# Fitting a nanobody to GABARAP

Let's begin with a phenylalanine. It sits on a strand of gamma-aminobutyric acid receptor-associated protein, or GABARAP, a small autophagy protein and our target.

Here is the target: MKFVYKEEHPFEKRRSEGEKIRKKYPDRVPVIVEKAPKARIGDLDKKKYLVPSDLTVGQFYFLIRKRIHLRAEDALFFFVNNVIPPTSATMGQLYQEHHEEDFFLYIAYSDESVYGL

And here is the starting nanobody: QVQLQESGGGLVQAGGSLRLSCAASGRTSSIKAMAWFRQTPGKEREFVAAIKLSSGSTLYADSVKGRLTISRGNAKNTVSLQMNVLKPDDTAVYYCAAIGATPGIGQRYWGQGTQVTVSS

Folding the sequences together gives this model.
Amino acid sequence: MKFVYKEEHPFEKRRSEGEKIRKKYPDRVPVIVEKAPKARIGDLDKKKYLVPSDLTVGQFYFLIRKRIHLRAEDALFFFVNNVIPPTSATMGQLYQEHHEEDFFLYIAYSDESVYGL
Amino acid sequence: QVQLQESGGGLVQAGGSLRLSCAASGRTSSIKAMAWFRQTPGKEREFVAAIKLSSGSTLYADSVKGRLTISRGNAKNTVSLQMNVLKPDDTAVYYCAAIGATPGIGQRYWGQGTQVTVSS
Repeated sequence: MKFVYKEEHPFEKRRSEGEKIRKKYPDRVPVIVEKAPKARIGDLDKKKYLVPSDLTVGQFYFLIRKRIHLRAEDALFFFVNNVIPPTSATMGQLYQEHHEEDFFLYIAYSDESVYGL
Repeated sequence: QVQLQESGGGLVQAGGSLRLSCAASGRTSSIKAMAWFRQTPGKEREFVAAIKLSSGSTLYADSVKGRLTISRGNAKNTVSLQMNVLKPDDTAVYYCAAIGATPGIGQRYWGQGTQVTVSS
């Protein structure tokens, strides 16, 4: 999956920042959230989020839905490595399994059920 | 709530072909797309292909383009993966996935997996 954040920030700077965040805030995880390609859905005003490790994916859905002003009937899909995470997982579990070498977790969001379509 | 059953795995020589199938059952009305993933021991589960059930639009991983083809099956909520020109690197457990949203939250369901082994 492609993220604009990685194009705009060199790996060594991302890694240094992610490592510092994890050391300073061990009960939180740094997450990059971007709109998937071709998605017809609202934009977020920022890409980088520091979220509690015990926040569920379902709770994170709710936060993102509010920030992009989705109606209850509007579909929202999260993608982590082209996989939709289970809503019962915590953000800490998702981070442990899927964080990248720069210590960030990368999540794409879309109105479509398949990434990039 | 959704059950997925893969079939068609087995042992095949390099250069050969296999066709995997997956059928969804249970509460299938919310399913929007189906997909195939694969996993080798010690590696993360890797995306292979996906298809939107309503439109038939497809997406493929770069590593499988031109060799593997996902299609909708004849039966409702069924997909297949035609695997041609198989390589030893294609050896993996292949998982079917169903993707849906009820109401508005994307959810994914996994099958049990089917082993594909490609011998040299």

That phenylalanine is target F77; we number sequentially along each chain, without an antibody scheme. Every structure and binding outcome here is a prediction, with no experimental measurement behind it. Each round mutates the binder's best version so far, which we call the current lead.

## CDR2 and the middle of CDR3

Round 1 is S57R in CDR2 and P103G in CDR3 versus the starting design: predicted stronger. The start has no reliable placement on the target. Now binder R57 rests against target L117, despite the like charge of target K38 nearby, and binder G103 grazes target A72. Removing proline may free the loop, but we cannot divide the credit. Both mutations carry forward.

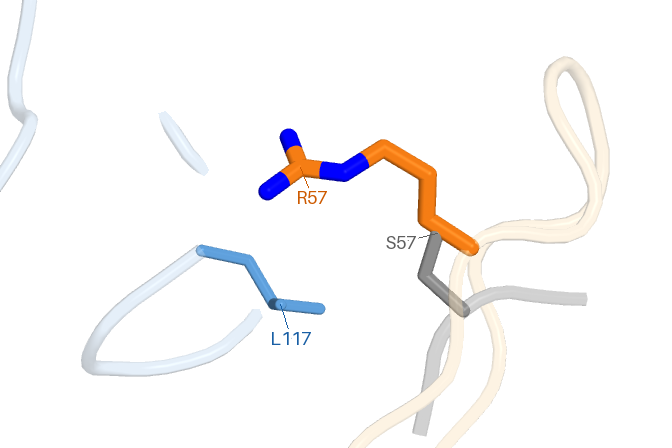
S57R beside target L117, with the old side chain gray, the new one orange and target residues blue. Here and below, any dashes link polar atoms that lie close in one sampled model; some don't hold up in repeat predictions, and the text doesn't count them.

## CDR3 along the target strand

Round 2 brings A101L and I105P, and predicted binding heads sharply downward. In the current lead, binder A101 lies against target F77, and binder I105 against target Y61 and F62. The variant finds no convincing pose. Proline may distort the loop, or leucine may crowd it.

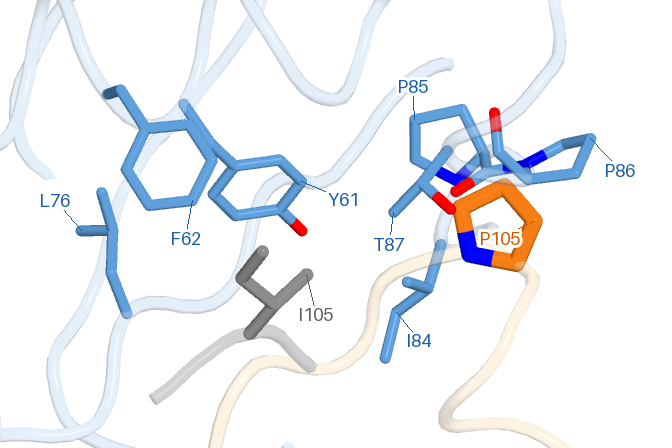
I105P laid onto the earlier pose, near target Y61, F62 and L76.

In round 3, G104S with R108F produces far looser predicted binding than the current lead. Binder G104 hydrogen-bonds through its backbone to target R65 and the backbone of target L76. Binder R108 touches target V83 and hydrogen-bonds to the backbone of target I84. A phenylalanine side chain cannot make that bond, perhaps one reason the placement becomes uncertain.

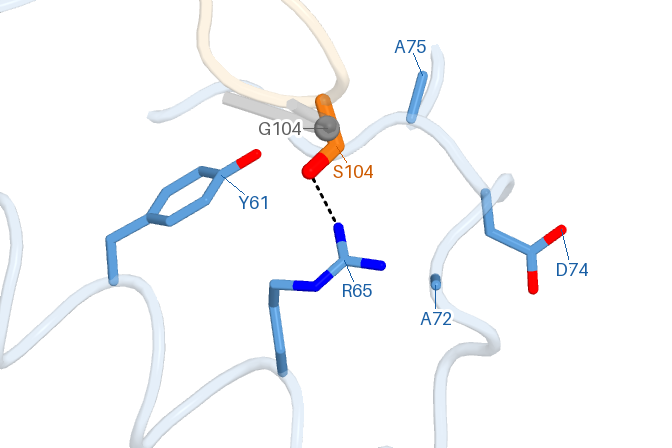
G104S among target Y61, R65 and A75.

With A101R and G104R in round 4, predicted binding worsens greatly. The contact with target F77 and the bonds to target R65 and L76 give way to an unsettled pose. Long, charged side chains may be hard to accommodate so close to the strand.

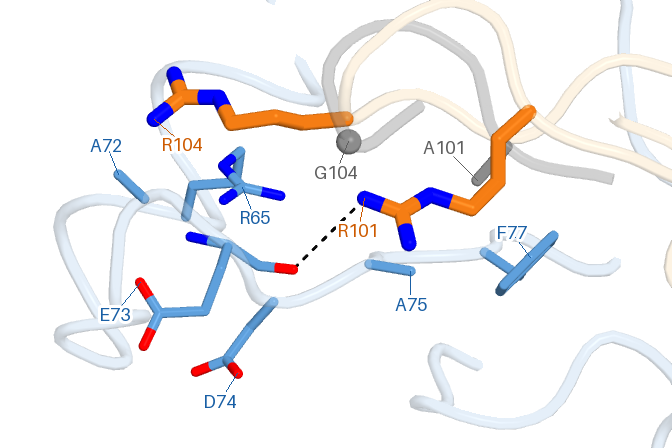
G104R and A101R near target R65, D74 and F77.

Round 5, I99R and G106S versus the current lead: predicted far weaker. Binder I99 nestles against target F77, I84 and S113, while binder G106 hydrogen-bonds to target L76, backbone to backbone. No dependable pose remains. Charge probably suits that largely nonpolar patch poorly, and even serine may hinder the backbone pairing.

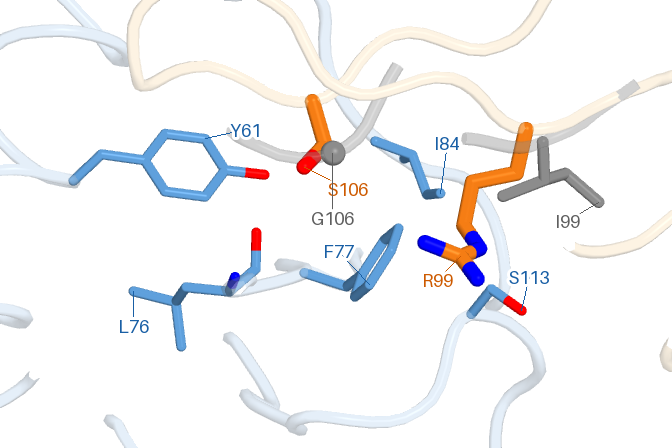
I99R and G106S laid onto the earlier pose, near target L76, F77 and I84.

For round 6, take G100V and G106D. The predicted direction of binding is steeply downward. Binder G100 only brushes target F77, while binder G106 pairs with target L76, and the variant cannot be placed with confidence. Glycine allows close approaches and unusual backbone angles, which this loop may need.

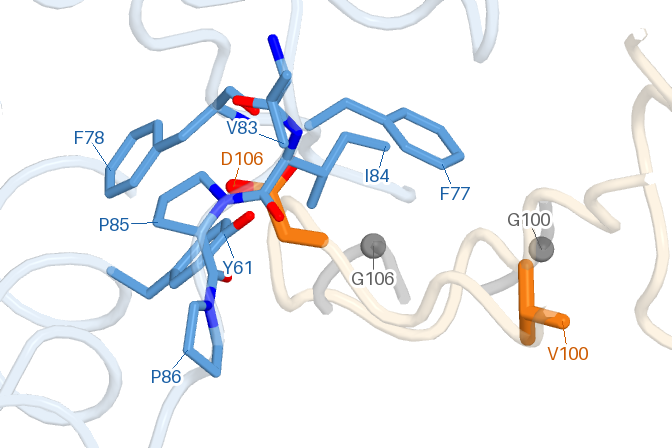
G106D and G100V laid onto the earlier pose, near target Y61, F77 and I84.

## The flanks of CDR3 and their neighbors

In round 7, A101V with R108Q produces far tighter predicted binding. Binder V101 keeps alanine's contact with target F77 and also reaches target A75. Binder Q108 preserves arginine's contact with target V83 and its hydrogen bond to the backbone of target I84, and now packs against that isoleucine too. Valine plausibly fills spare room, while glutamine supplies a donor without a charge.

The framework joins in: binder F37 and F47 meet target N82, and binder E44 hydrogen-bonds to target N81. Meanwhile binder K32 leaves target F77, and binder I105 leaves target F62. The gain belongs to the pair, and both mutations enter the current lead.

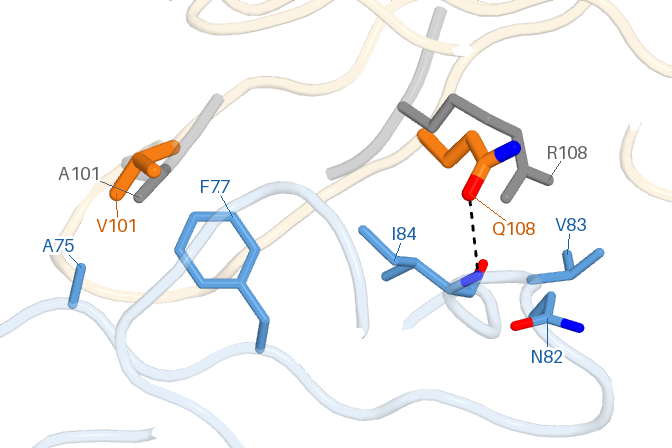
R108Q and A101V with target A75, F77, V83 and I84.

Predicted binding with I99V and G106Y, in round 8, worsens severely. Valine shortens the side chain lying against target F77, I84 and S113, and tyrosine adds a ring where the backbone meets target L76. Either could explain why no clear pose emerges.

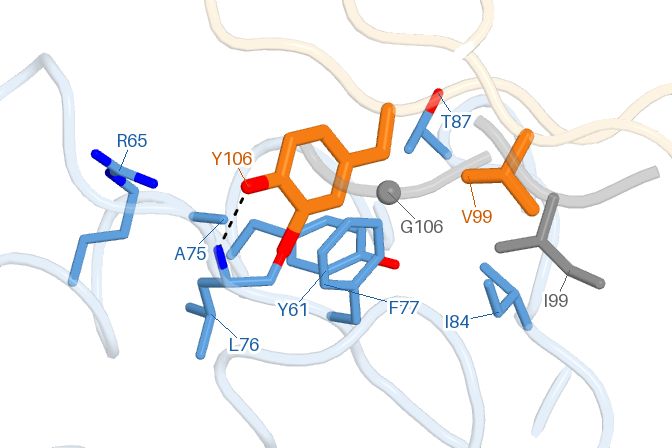
G106Y and I99V near target Y61, L76 and F77.

Round 9, R57H and I99F versus the current lead: predicted far weaker. Binder H57 loses arginine's contact with target L117 and finds no steady replacement. Binder F99 keeps target I84 and S113 but trades target F77 for V114, which binder L59 no longer touches. The ring may be the wrong shape, though the CDR2 loss could matter as much.

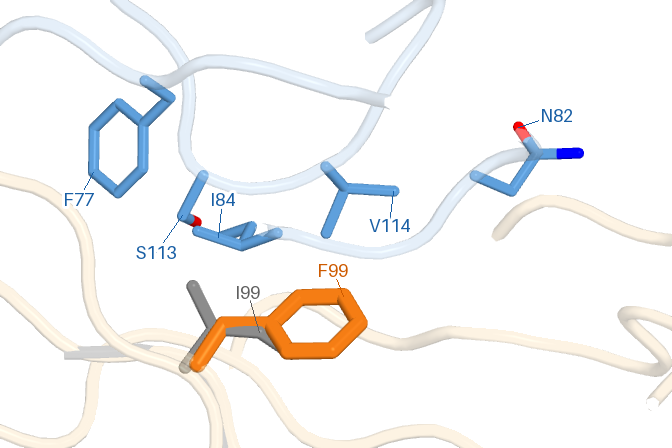
I99F among target F77, I84, S113 and V114.

Round 10 pairs A33I in CDR1 with I99H, and predicted binding falls a long way. Binder A33 only skims target S113 and V114, beside the patch binder I99 covers. The variant has no trustworthy placement, perhaps because it adds bulk there while setting a polar ring against target F77 and I84.

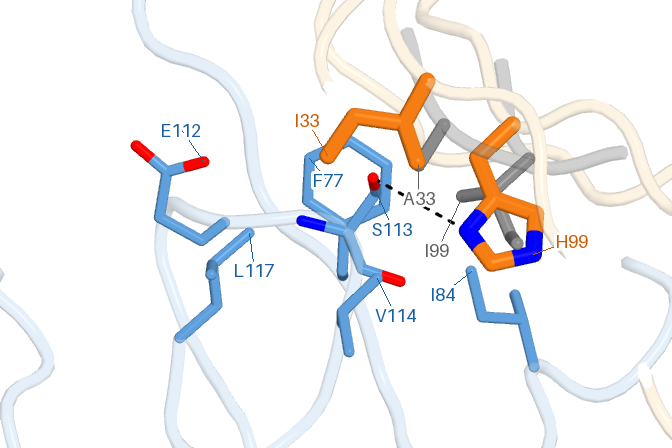
I99H and A33I near target F77, I84, S113 and V114.

In round 11, G100M with I105F produces roughly equivalent predicted binding. Binder M100 hardly touches target F77, just like glycine. Binder F105 keeps isoleucine's contact with target Y61 and adds target T87. There seems to be room at both positions, but the added contact brings no clear benefit, and the current lead stays.

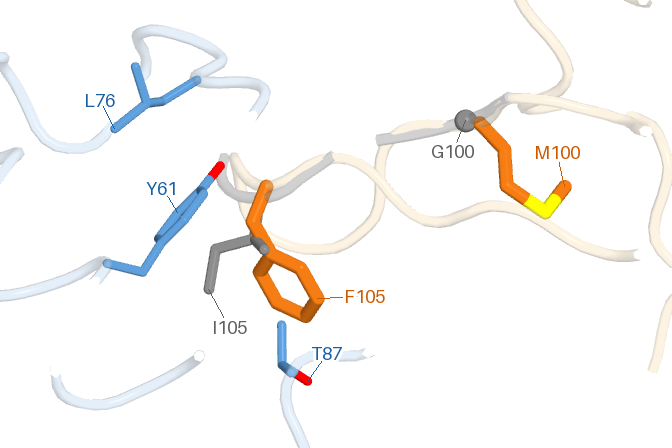
I105F and G100M with target Y61, L76 and T87.

With A33V and G103E in round 12, predicted binding worsens greatly. Binder V33 still just skims target S113 and V114; binder E103 grazes target A72 but no longer R65. These local contacts explain little. Elsewhere, binder F37 and F47 leave target N82, and binder F47 replaces binder A50 against target V114, suggesting that the whole nanobody shifts.

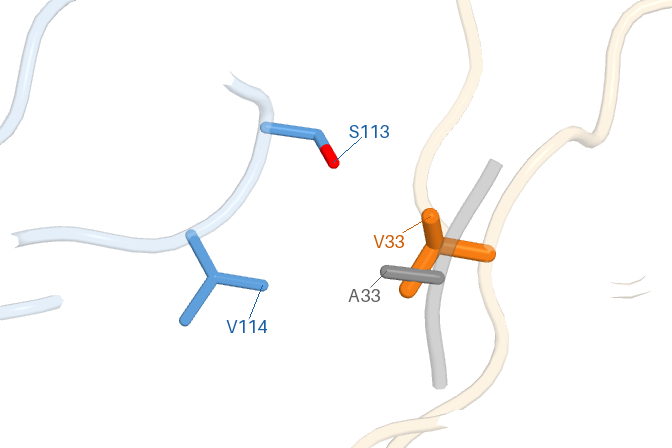
A33V beside target S113 and V114.

## CDR2 and the target's tail

Round 13, R57Y and L59F versus the current lead: predicted weaker. Binder F59 keeps leucine's contacts with target V114 and L117, but binder Y57 scarcely reaches target L117. Arginine's long, flexible chain may settle against that leucine more easily than a ring does, which also fits the earlier histidine.

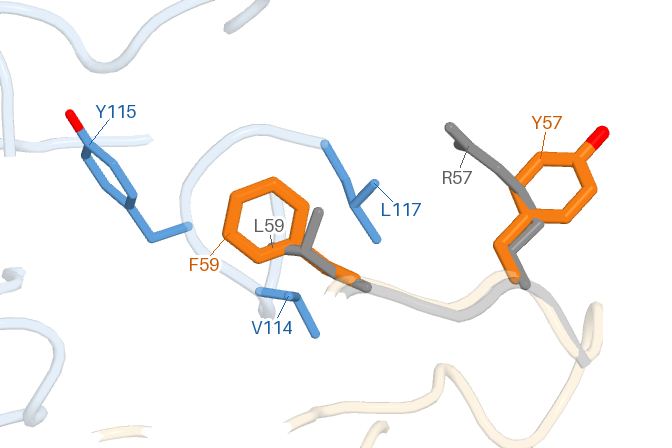
L59F and R57Y with target V114, Y115 and L117.

Round 14 tries K52L and G106A, and the predicted direction is downward. Binder L52 touches target E112, V114 and L117, but gives up lysine's salt bridge to that glutamate. Binder A106 meets target F77 and I84 in place of the backbone bond to target L76. Binder I99, V101 and G104 also lose target F77, A75 and R65, respectively. The new packing apparently cannot repay those losses.

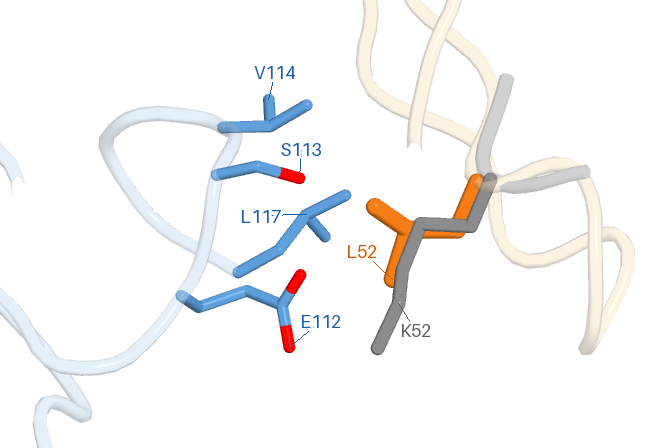
K52L beside target E112, V114 and L117.

## The CDR3 backbone and its side chains

In round 15, V101A with G104H produces looser predicted binding. Back at alanine, binder position 101 loses target A75, while binder K32 regains target F77. Binder H104 keeps the backbone bond to target L76 but loses the one to target R65, instead touching target E73 and D74 and hydrogen-bonding to the former's backbone. So a side chain can fit here, although this pair is not kept.

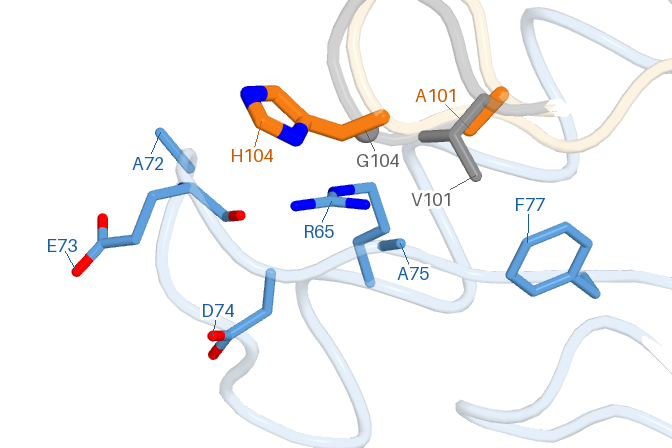
G104H and V101A with target R65, E73, D74 and F77.

Predicted binding with I99E and V101W, in round 16, worsens drastically. The binder's isoleucine and valine share target F77, and without them the pose is unresolved. Burying a carboxylate is probably costly, and tryptophan may overfill the space beside target A75.

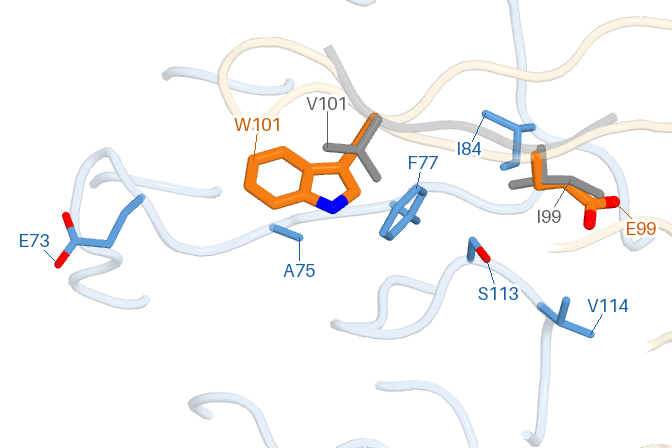
V101W and I99E near target A75, F77 and I84.

Round 17, G103I and G106V versus the current lead: predicted far weaker. Binder G103 lightly touches target R65 and A72, and binder G106 pairs with target L76. With branched side chains at both positions, no credible pose appears, possibly because the loop cannot bend as before.

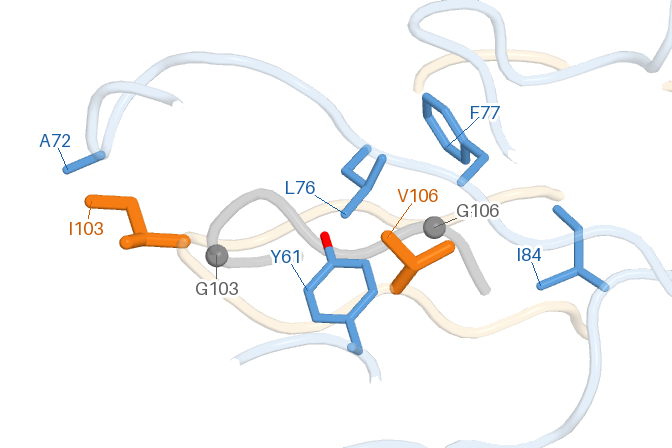
G106V and G103I near target A72, L76 and F77.

Round 18 combines K52G and G106V, and predicted binding heads far downward. The nanobody adopts a different pose. Binder G52 has no salt bridge to target E112 and merely brushes target F62. Binder V106 pairs its backbone with target L50 instead of L76, and lies against target V51, P52 and L63. This other surface seems a poor substitute.

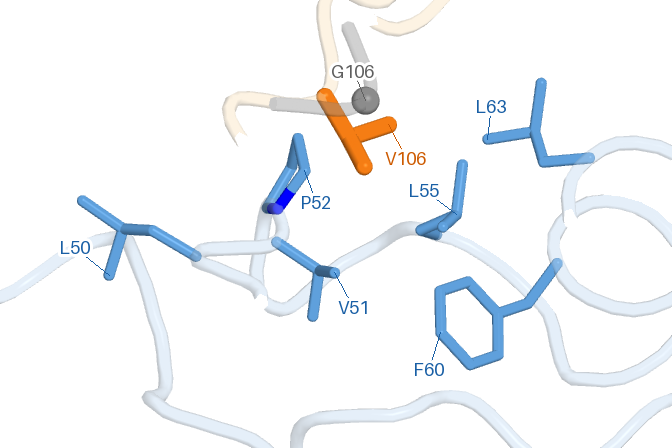
G106V near target L50, V51, P52 and L63, with the old binder laid onto the new pose.

In round 19, I99V with G106R produces far looser predicted binding. Again the side chain against target F77 shrinks, the glycine facing target L76 gains bulk, and the placement becomes unreliable. Because I99V appears only alongside a mutation of that glycine, we cannot judge it alone.

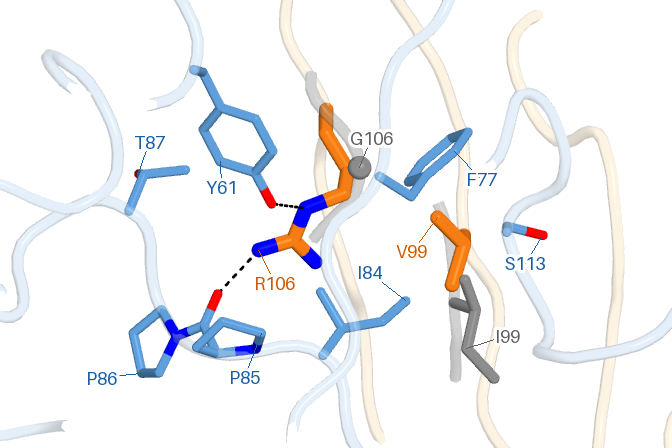
G106R and I99V near target Y61, F77 and I84.

## The whole interface

The best design is the one from round 7, carrying S57R, A101V, P103G and R108Q. It is predicted to bind far better than the start, with moderate confidence in its interface.

Here is its sequence: QVQLQESGGGLVQAGGSLRLSCAASGRTSSIKAMAWFRQTPGKEREFVAAIKLSSGRTLYADSVKGRLTISRGNAKNTVSLQMNVLKPDDTAVYYCAAIGVTGGIGQQYWGQGTQVTVSS

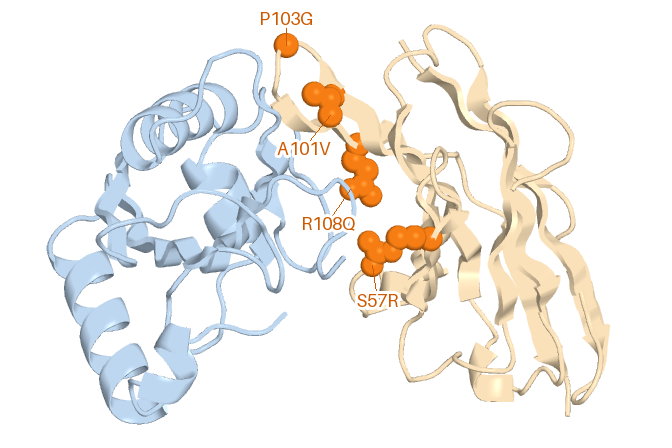
The final complex, with the target pale blue, the binder pale orange and side chains that differ from the start as orange spheres.

So what does this target want? Around target F77, the predictions favor medium-sized, branched, nonpolar side chains: binder I99 and V101. They favor glycines at binder positions 104 and 106, whose backbones pair with target L76, and a flexible G103 beside them. At binder position 108 they favor glutamine, which both packs against and hydrogen-bonds to target I84.

Along the target's tail, they favor binder K52 for its salt bridge to target E112, with binder R57 and L59 against target L117. The binder's framework completes the surface, with F37, F47 and W110 around target N82 and V83, and binder E44 bonded to target N81.

Binder positions 100 and 105 tolerate methionine and phenylalanine together. Because mutations always come in pairs here, individual blame is an inference, but the predictions argue against charge or rings at binder position 99, large residues at 101, and added bulk at 33 or 103. Most consistently, they argue for leaving binder G106 alone: every variant that replaces it fares worse.